# Reading a minibinder interface on a Bacteroidota aminotransferase

A phenylalanine sits just ahead of a short strand in the target, an aminotransferase from Bacteroidota. The starting design, an 89-residue minibinder, meets this ring with both a loop and a helix, while its first helix lies against another part of the site. Every structure and binding effect described here is computed, and none is measured.

Target sequence: MSPLLKSVEEKGIEGMRRKRNPISIKPVDFFTGVVGVREKFARMIHCEPMQVAVMPAVSYGLNSVIRNIPYRKGQHALTISEEFPSCYYTAQRWCKDHGAELKVIARNDDIPRKGKEWNTRILEAINKDTAFVVMASVHWMNGTRFDLEKIGTRCKEVGAKLIVDGSQSVGALPIDVKACQIDALICAAYKWLMGPYSTALSYIHEDFNQGIPLEESWMTRPNSERFDRLTNYEEGYKPGAIRFDVGQSSNFIFMPMLDEALGQLLEWGVEEIQEYGRVLGAPLIEHFLEKGAPVDDESHRAHHLMGLQLPAGTNGEALVNELQARNVFVSLRGNNIRISINVFNTEADLNELIDALDH

Starting binder sequence: GSESLIEMFSDLADDFYDPDERPPILLFDPDDFIDSDDPQGRATALAYLKQQLARLQRRLARLDPDSAAYEFTLMMIAMVEAKIAALES

The predicted pose of the binder on its target:
């Protein structure tokens, strides 16, 4: 995500300035900065604050969860094609450690309604020998929106865990981790959550409450707020997902930034943000349909992130030149265009893109 | 309705951009350079980064050299220059 809210930037600057007068920082301050973040993220995805963990990256969160998934002989892991590398590599590591197969379910690009067919084949591939499914909620390259409620229901029926990379959905598309029966969701803070780099948030189901964290942080132990008793070592962990927090999870810079960003997203409303993307994108979708280009069913499209196949005969070099002349930036790969629509975009922005496509 | 949502979000430019700044029409995630192995995607990423470099250089010229903002802007310029160099190599 490129532009940062000015209010979020200000919170970061305020956080940096706290170190100029460190004697003013009290022991409680190490623990209070994350409270609002956990509450707001939990509210956004319909879980409890105790199910929220603070992560330094999506890959950290994926490993924290997946390393705790037990193997039974004959099981496999399942993912989808062209996933962001961390999803694939984390699943691959689990498979290598256990001698298990990694099944990769690819999209069929030779048919209409690609997203629905893909979703159906994912459902059909999940069976009693599936240990877990790791996949995006919205595919980062092509914008396919998966029916996670059906996928989660299928995972539950067969005893598979469902692990979701929410980085291209949370903050822009409503998601309910309970309704979708998601076992863990990891979300980068710097994309649709409008937060800082090098931060992520996780929802982790209570089935993992006895899991082994990737690191042994001092802050994840009971009574760690009692700085006068830190050498009274505790045998266990704080309740819930907090055991999986990164060390130094209450970053005085990043947590105020993320708290402000989440607060603004909740004030605007995630449903309203998604509907705004639909309204702004509708003329573009109509334009592609009028040109005879394939457009996936709305049920498998996100309105904030869309992968579209360019109309037949589009001159790629001419399009790049026209976009640059109009100061328009989109993601281009071969005959495909990937479009992100955010709250800072306007109808005029989409009209410039449509005009460039017609040139 | 649709007009109500457009009005709700239509004035957010001031929440993201400085008043004297001409924002790009940004319909992509510039933090995602994985398209850089595709010639058209790479060209788009380079054009965006070069525009951001020019913006940061103009900001730097207006800042007090003894300020924290000046040092931060220098760091951002160095980071953007490194990304450009990586894409051009």
């Amino acid at each position: 995500m490129s532009p940062l809210l000015k209010s979020v930037e200000e919170k970061g600057i305020e956080g940096m300035r706290r170190k100029r007068n460190p004697i003013s920082i009290k022991p409680v301050d190490f623990f209070t900065g994350v409270v609002g973040v956990r509450e707001k993220f939990a509210r956004m995805i319909h879980c409890e604050p105790m199910q929220v963990a603070v992560m330094p990256a999506v890959s950290y969160g994926l490993n924290s969860v997946i390393r705790n998934i037990p193997y039974r002989k004959g099981q496999h892991a399942l993912t989808i094609s062209e996933e962001f590398p961390s999803c694939y590599y984390t699943a691959q590591r689990w498979c290598k450690d256990h001698g298990a197969e990694l099944k990769v379910i690819a999209r069929n690009d030779d048919i209409p309604r690609k997203g629905k067919e893909w979703n159906t084949r994912i459902l059909e591939a999940i069976n009693k020998d599936t240990a877990f499914v790791v996949m995006a909620s919205v595919h980062w390259m092509n914008g396919t929106r998966f029916d996670l409620e059906k996928i989660g229901t299928r995972c539950k029926e067969v005893g598979a865990k469902l692990i979701v990379d929410g980085s291209q959905s949370v903050g822009a598309l409503p998601i309910d981790v309970k309704a979708c029966q998601i076992d863990a969701l990891i979300c980068a803070a710097y994309k649709w959550l409008m937060g800082p780099y090098s931060t992520a948030l996780s929802y982790i189901h209570e089935d993992f409450n006895q899991g082994i964290p990737l690191e042994e942080s001092w802050m994840t132990r009971p009574n760690s707020e009692r700085f006068d008793r830190l050498t009274n070592y505790e045998e266990g962990y704080k309740p819930g997902a907090i055991r999986f927090d990164v060390g130094q999870s209450s970053n005085f810079i990043f947590m105020p930034m993320l708290d402000e960003a989440l607060g603004q997203l909740l004030e605007w409303g995630v449903e309203e943000i998604q509907e705004y993307g639909r309204v702004l994108g509708a003329p573009l979708i109509e334009h592609f349909l009028e040109k005879g280009a394939p457009v996936d069913d709305e049920s498998h499209r996100a309105h904030h992130l869309m992968g579209l196949q360019l109309p037949a005969g589009t001159n790629g070099e001419a399009l790049v030149n026209e976009l640059q002349a109009r100061n328009v930036f989109v993601s281009l790969r071969g005959n495909n265009i990937r479009i992100s629509i955010n709250v800072f975009n306007t109808e005029a922005d989409l009209n410039e893109l449509i005009d460039a496509l017609d040139h | 309705g649709s007009e109500s949502l457009i009005e709700m979000f239509s004035d957010l430019a001031d929440d993201f951009y400085d008043p004297d700044e001409r924002p790009p029409i940004l319909l992509f995630d510039p933090d995602d350079f994985i398209d850089s192995d595709d010639p058209q995607g790479r060209a788009t990423a380079l054009a965006y980064l070069k525009q951001q470099l020019a913006r940061l250089q103009r900001r730097l010229a207006r800042l007090d050299p003894d300020s924290a903002a000046y040092e931060f802007t220098l760091m951002m310029i160095a980071m953007v220059e490194a990304k450009i160099a990586a894409l051009e190599s």

Each variant is made from, and compared with, the best design so far, called the parent sequence. Target residues are marked as such, and all others belong to the binder.

## 1. Leu26→Val

How should the Leu26→Val variant be ranked against the parent sequence in predicted binding?

Result: Below it. In the parent, Leu26 lies in the loop after the first helix, resting against target Pro3 and Phe344 while its backbone hydrogen-bonds to target Asn345. The variant cannot be placed reliably on the target, so its contacts are unknown. Valine is shorter and branches next to the backbone, and may fail to reach the surface that leucine covers. Leu26 stays.

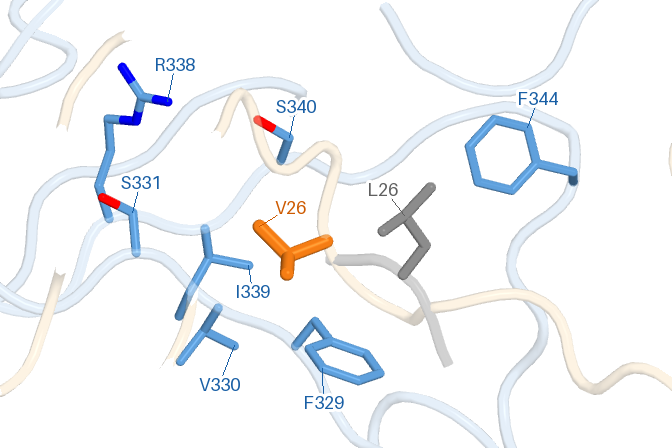
Leu26→Val overlaid on the parent's pose near target Phe329, Ser340 and Phe344, with the old side chain gray, the new one orange and target residues blue. Each close-up shows one of several predicted models, with close polar atoms joined by dashes; the discussion ignores those that don't recur across predictions.

## 2. Leu27→Thr

Could Leu27→Thr cost the binder some of its predicted grip on the target?

Result: Yes, the modelled grip loosens greatly. Leu27, in the same loop, forms backbone hydrogen bonds with target Phe329 and Ser340 and nestles against target Val330, Asn345, Leu350 and Leu353. No dependable binding position emerges with threonine. A small, partly polar side chain probably fills this largely hydrophobic spot poorly. The replacement is dropped.

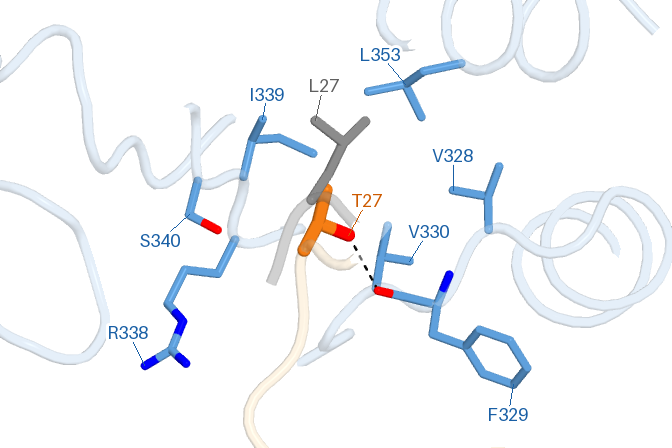
Leu27→Thr beside target Phe329, Val330, Ser340 and Leu353.

## 3. Phe33→Tyr

Does Phe33→Tyr reduce predicted binding to the target?

Result: No, it increases it. Phe33, further along the loop, has no lasting contact with the target. Tyr33 both lies against and hydrogen-bonds to target Ser331 and Arg338. The added hydroxyl plausibly gives the ring polar partners that hold it in place.

Nearby, Asp32 gains a hydrogen bond to target Gln168 and a salt bridge with target Lys191, and the Phe28 backbone switches its bond from target Phe329 to target Ser340. Leu27 loses touch with target Leu350, and Asp38 with target Gly334. This variant becomes the parent sequence.

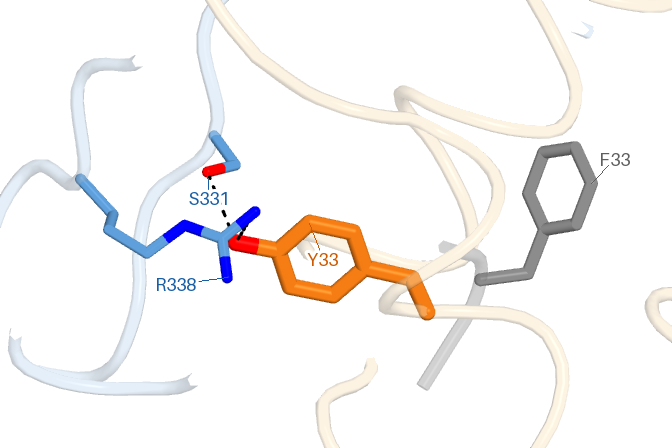
Phe33→Tyr with target Ser331 and Arg338.

## 4. Phe28→Trp

Is Phe28→Trp predicted to be harmful to binding?

Result: Yes, likely very harmful. Both rings at this loop position cover target Phe329, Val330 and Ser331, but the backbone hydrogen bond moves from target Ser340 back to target Phe329. Tyr33 loses its hold on target Ser331, and Asp32 leaves target Trp140. Gains elsewhere, including a salt bridge from Asp35 to target Arg333, do not make up the difference. The larger indole may crowd its neighbours out of position. Phe28 is kept.

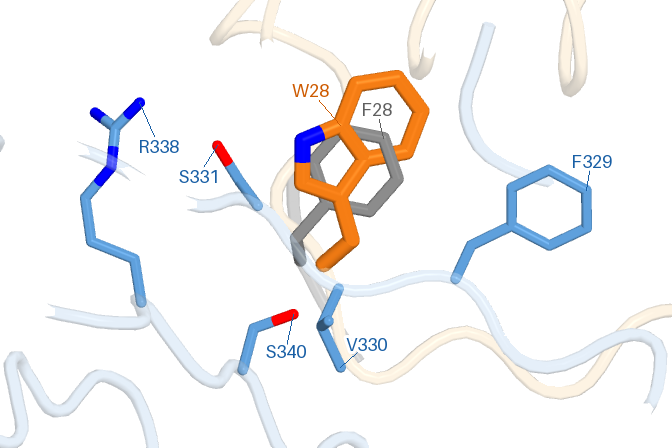
Phe28→Trp among target Phe329, Val330, Ser331, Arg338 and Ser340.

## 5. Tyr17→Phe/Asp29→Asn

Assume Tyr17→Phe/Asp29→Asn were introduced. Is binding predicted to drop?

Result: No, it is predicted to rise. Phe17, just past the first helix, keeps the tyrosine's contact with target Pro3 and its backbone bond to target Lys6, and adds packing against target Phe344. A ring without a hydroxyl may suit these nonpolar neighbours better. At loop position 29, aspartate and asparagine alike only graze target Ser2, Lys191, Arg338 and Ser340.

In the third helix, Ala68 and Ala69 now reach target Met16 and Ile13, respectively, while Tyr48 and Val80 lose contact with target Met1. Neither replacement is tested alone, so the gain belongs to the pair, and both are carried forward.

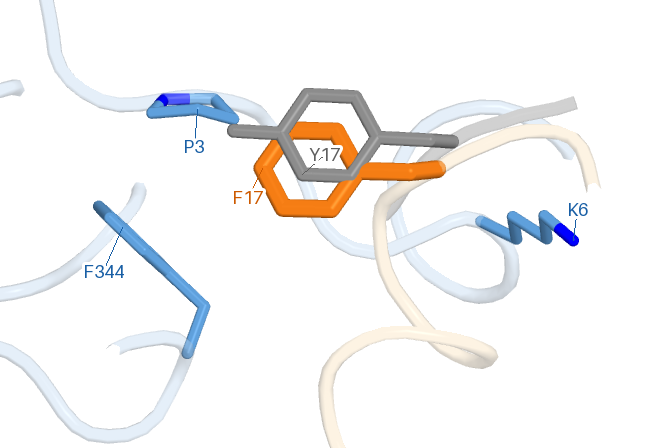
Tyr17→Phe next to target Pro3, Lys6 and Phe344.

## 6. Asp38→Asn

Where should Asp38→Asn rank against the parent sequence in predicted binding?

Result: Far below it. Asp38, in the loop before the second helix, merely brushes target Leu332 and Arg333, and the variant has no trustworthy bound model. Such light contact does not explain so large a loss. The negative charge may matter near the arginine, or the aspartate may help shape the binder's own loop. The parent is unchanged.

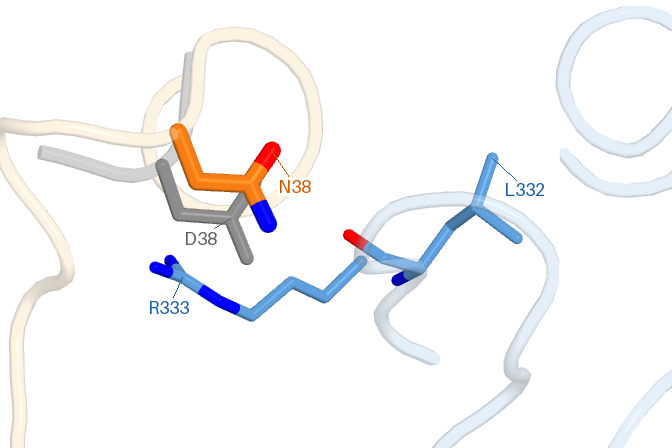
Asp38→Asn overlaid on the parent's pose beside target Leu332 and Arg333.

## 7. Leu27→Gln/Phe28→Tyr/Ala69→Phe

Could Leu27→Gln/Phe28→Tyr/Ala69→Phe weaken the binder's predicted grip?

Result: Yes, the computed grip loosens sharply. In the parent, Leu27 sits against target Val330 and Leu353, Phe28 covers target Phe329, Val330 and Ser331, and Ala69 touches target Ile13. The variant's placement is too uncertain to show new contacts. A polar residue at 27 and a larger ring at 28 echo earlier losses, but the added bulk at 69 could also contribute, and the effects cannot be separated. None is retained.

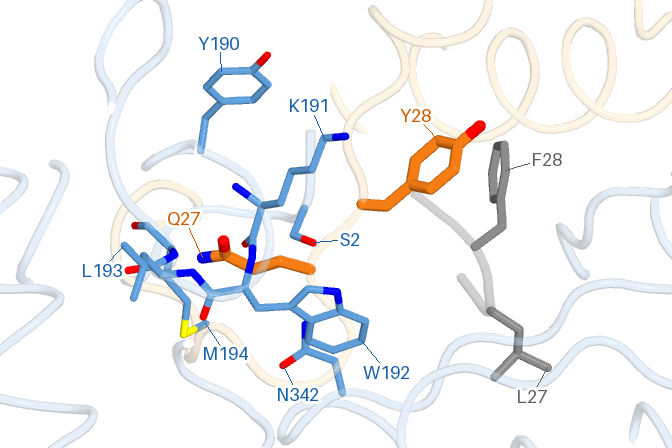
Leu27→Gln/Phe28→Tyr overlaid on the parent's pose, with target Ser2, Tyr190, Lys191 and Met194 among the residues drawn.

## 8. Pro30→Val/Asp31→Asn/Asp38→Asn

Does Pro30→Val/Asp31→Asn/Asp38→Asn reduce modelled binding?

Result: Yes, it reduces it greatly. Among these loop residues, the parent's Pro30 just skims target Met1, whereas Asp31 hydrogen-bonds to that residue's backbone and rests against it and target Tyr190. No credible bound arrangement is found for the variant. Because Asp38→Asn causes a large predicted loss alone, this outcome says little about positions 30 and 31. The whole set is discarded.

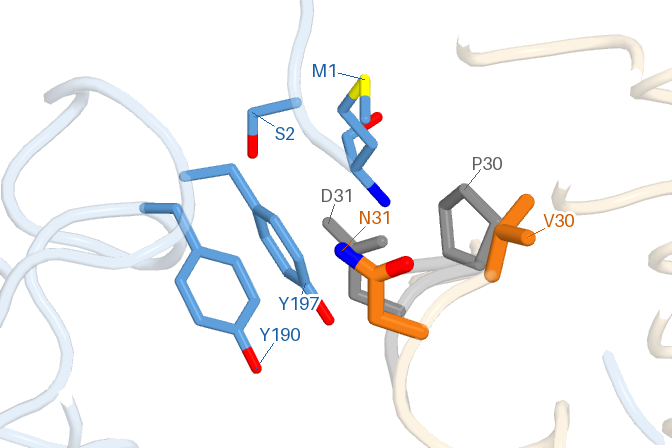
Pro30→Val/Asp31→Asn near target Met1, Ser2, Tyr190 and Tyr197.

## 9. Asp14→Phe/Asp38→Gln

Is Asp14→Phe/Asp38→Gln expected to harm binding?

Result: Yes, the expected harm is large. Asp14, in the first helix, hydrogen-bonds to target Lys6 through its backbone, and Asp38 lies at the edge of target Leu332 and Arg333. The variant's binding position is unresolved. Glutamine, like asparagine, removes the charge at 38, which fits the idea that this charge matters. However, swapping an acid for a bulky ring at 14 could also be responsible. Both aspartates remain.

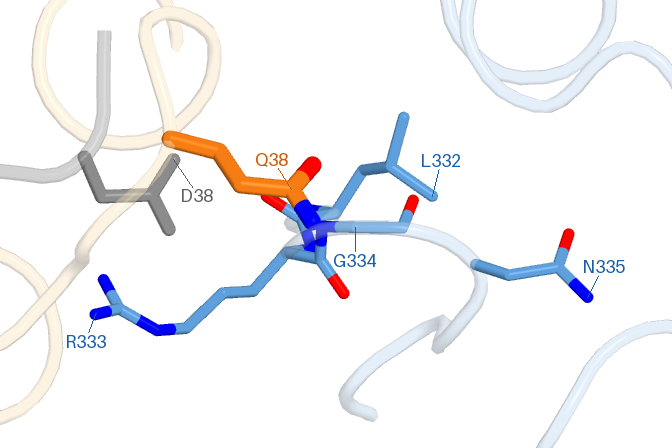
Asp38→Gln overlaid on the parent's pose near target Leu332, Arg333, Gly334 and Asn335.

## 10. Met8→Arg/Arg22→Glu/Ala47→Val

Suppose Met8→Arg/Arg22→Glu/Ala47→Val were introduced. Is binding predicted to drop?

Result: No, it is predicted to rise. In the first helix, Met8 leans on target Trp268, whereas Arg8 hydrogen-bonds to that residue's backbone. In the loop, Arg22 has no persistent partner, and Glu22 only lightly touches target Asn327. In the second helix, Ala47 scarcely reaches target Gln324 and Phe329, but Val47 packs against the phenylalanine, the ring that both loop and helix meet.

The new hydrogen bond and the fuller hydrophobic contact could each help, but no variant isolates either. All three replacements enter the parent sequence.

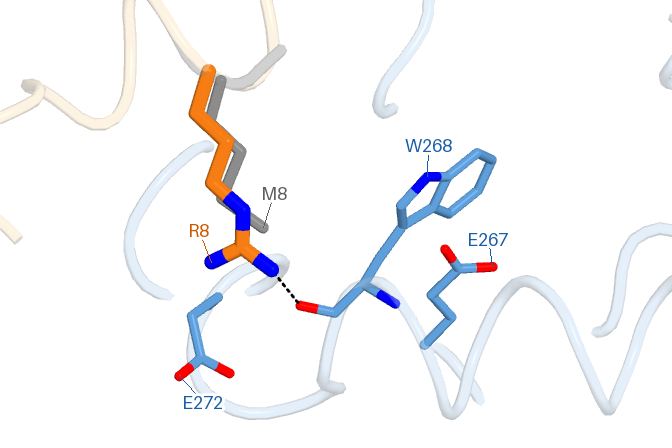
Met8→Arg with target Glu267, Trp268 and Glu272.

## 11. Pro19→Tyr/Met76→Arg

How should Pro19→Tyr/Met76→Arg be ranked against the parent sequence in predicted binding?

Result: Far below it. Pro19, in the loop, grazes target Lys6, and Tyr19 finds no stable partner. Met76, in the third helix, rests on target Met1, whereas Arg76 lies against target Leu4 and forms a salt bridge with target Glu9.

Some other contacts appear, but Leu26 and Thr44 both lose their packing against target Phe329, and Thr44 also loses its hydrogen bond to target Gln324. Removing the proline may loosen the loop, or the arginine may shift the binder. Either way, the new salt bridge is not enough, and the pair is set aside.

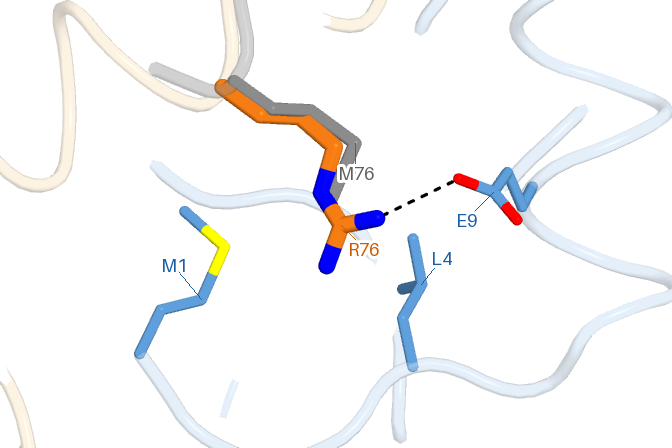
Met76→Arg with target Met1, Leu4 and Glu9.

## 12. Met76→Ile

Could Met76→Ile cost the binder some of its predicted grip?

Result: No, the modelled grip stays about as before. Isoleucine rests on target Met1 just as methionine does, which suggests that either hydrophobic side chain can serve this contact. With no clear gain, the parent keeps Met76.

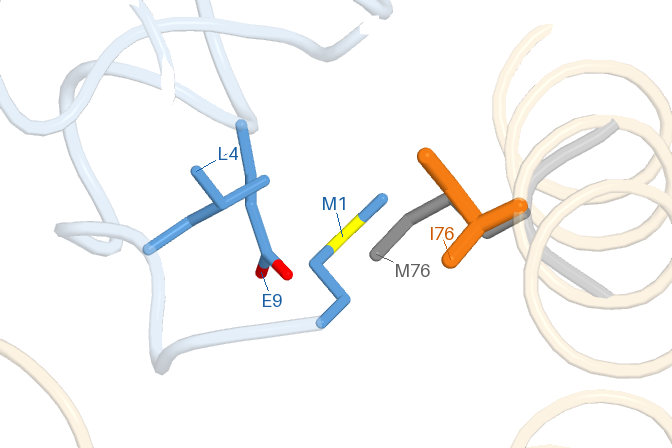
Met76→Ile with target Met1, Leu4 and Glu9.

## 13. Arg8→Lys

Does Arg8→Lys reduce predicted binding to the target?

Result: No, predicted binding holds at about the same level. Lysine preserves the hydrogen bond to the backbone of target Trp268, packs against that residue and adds a salt bridge with target Glu272. Elsewhere, Asp37 pairs with target Arg333, and Tyr48 bonds to the backbone of target Met1. These extra contacts bring no clear advantage, and the two long, positive side chains appear interchangeable here. Arg8 stays.

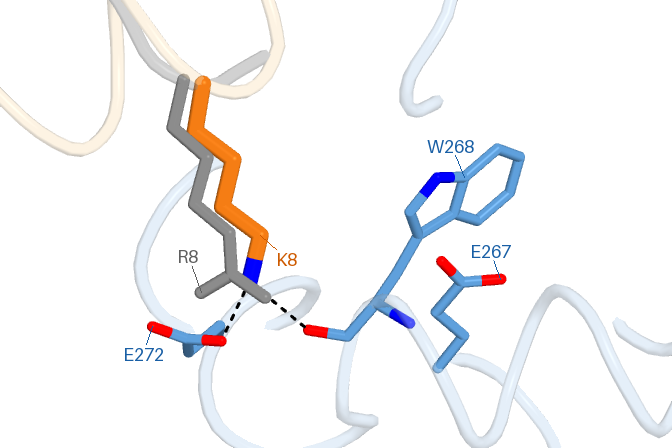
Arg8→Lys with target Glu267, Trp268 and Glu272.

## The overall best design

The best design is variant 10, which carries Met8→Arg/Tyr17→Phe/Arg22→Glu/Asp29→Asn/Phe33→Tyr/Ala47→Val. It is predicted to bind far better than the starting design, and its interface is modelled with confidence.

Final binder sequence: GSESLIERFSDLADDFFDPDEEPPILLFNPDDYIDSDDPQGRATALVYLKQQLARLQRRLARLDPDSAAYEFTLMMIAMVEAKIAALES

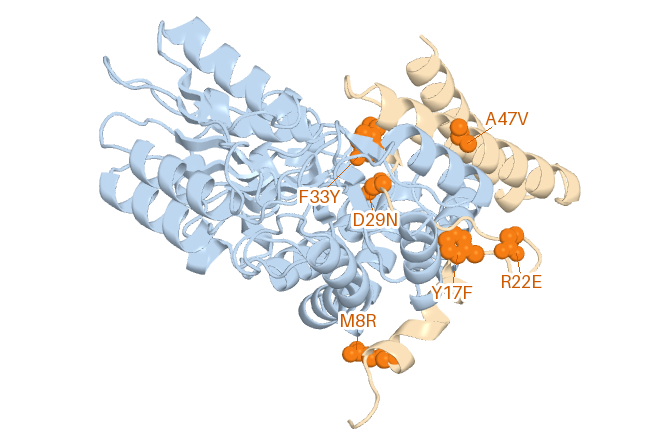
The whole final complex, with the target pale blue, the binder pale orange and the side chains that differ from the start as orange spheres.

## What this target wants from a binder

The predictions favor a loop whose backbone, from Ile25 to Phe28, hydrogen-bonds along target Asn327, Phe329, Ser340 and Asn345. They favor leucines at 26 and 27 and phenylalanine at 28 for the hydrophobic surface there, and tyrosine at 33 for the polar target Ser331 and Arg338. Aspartate is preferred at 38, although its contacts do not show why.

Around this loop, the best model sets Val47 and Tyr48 against target Phe329, and Phe17 against target Pro3 and Phe344. Phe9, Leu12 and Phe16 cover target Trp268 and Val343, and Phe72 packs against target Ile13, Ile253 and Met257. Support for Phe17 and Val47 comes only from combined replacements, and the others in this group are never varied. Position 8 accepts arginine or lysine, and position 76 methionine or isoleucine.

The predictions argue against shortening Leu26, making position 27 small and polar, enlarging Phe28 to tryptophan or replacing Asp38 with a neutral amide. They also give no reason to favor a new salt bridge for its own sake, especially when packing around target Phe329 is lost along the way.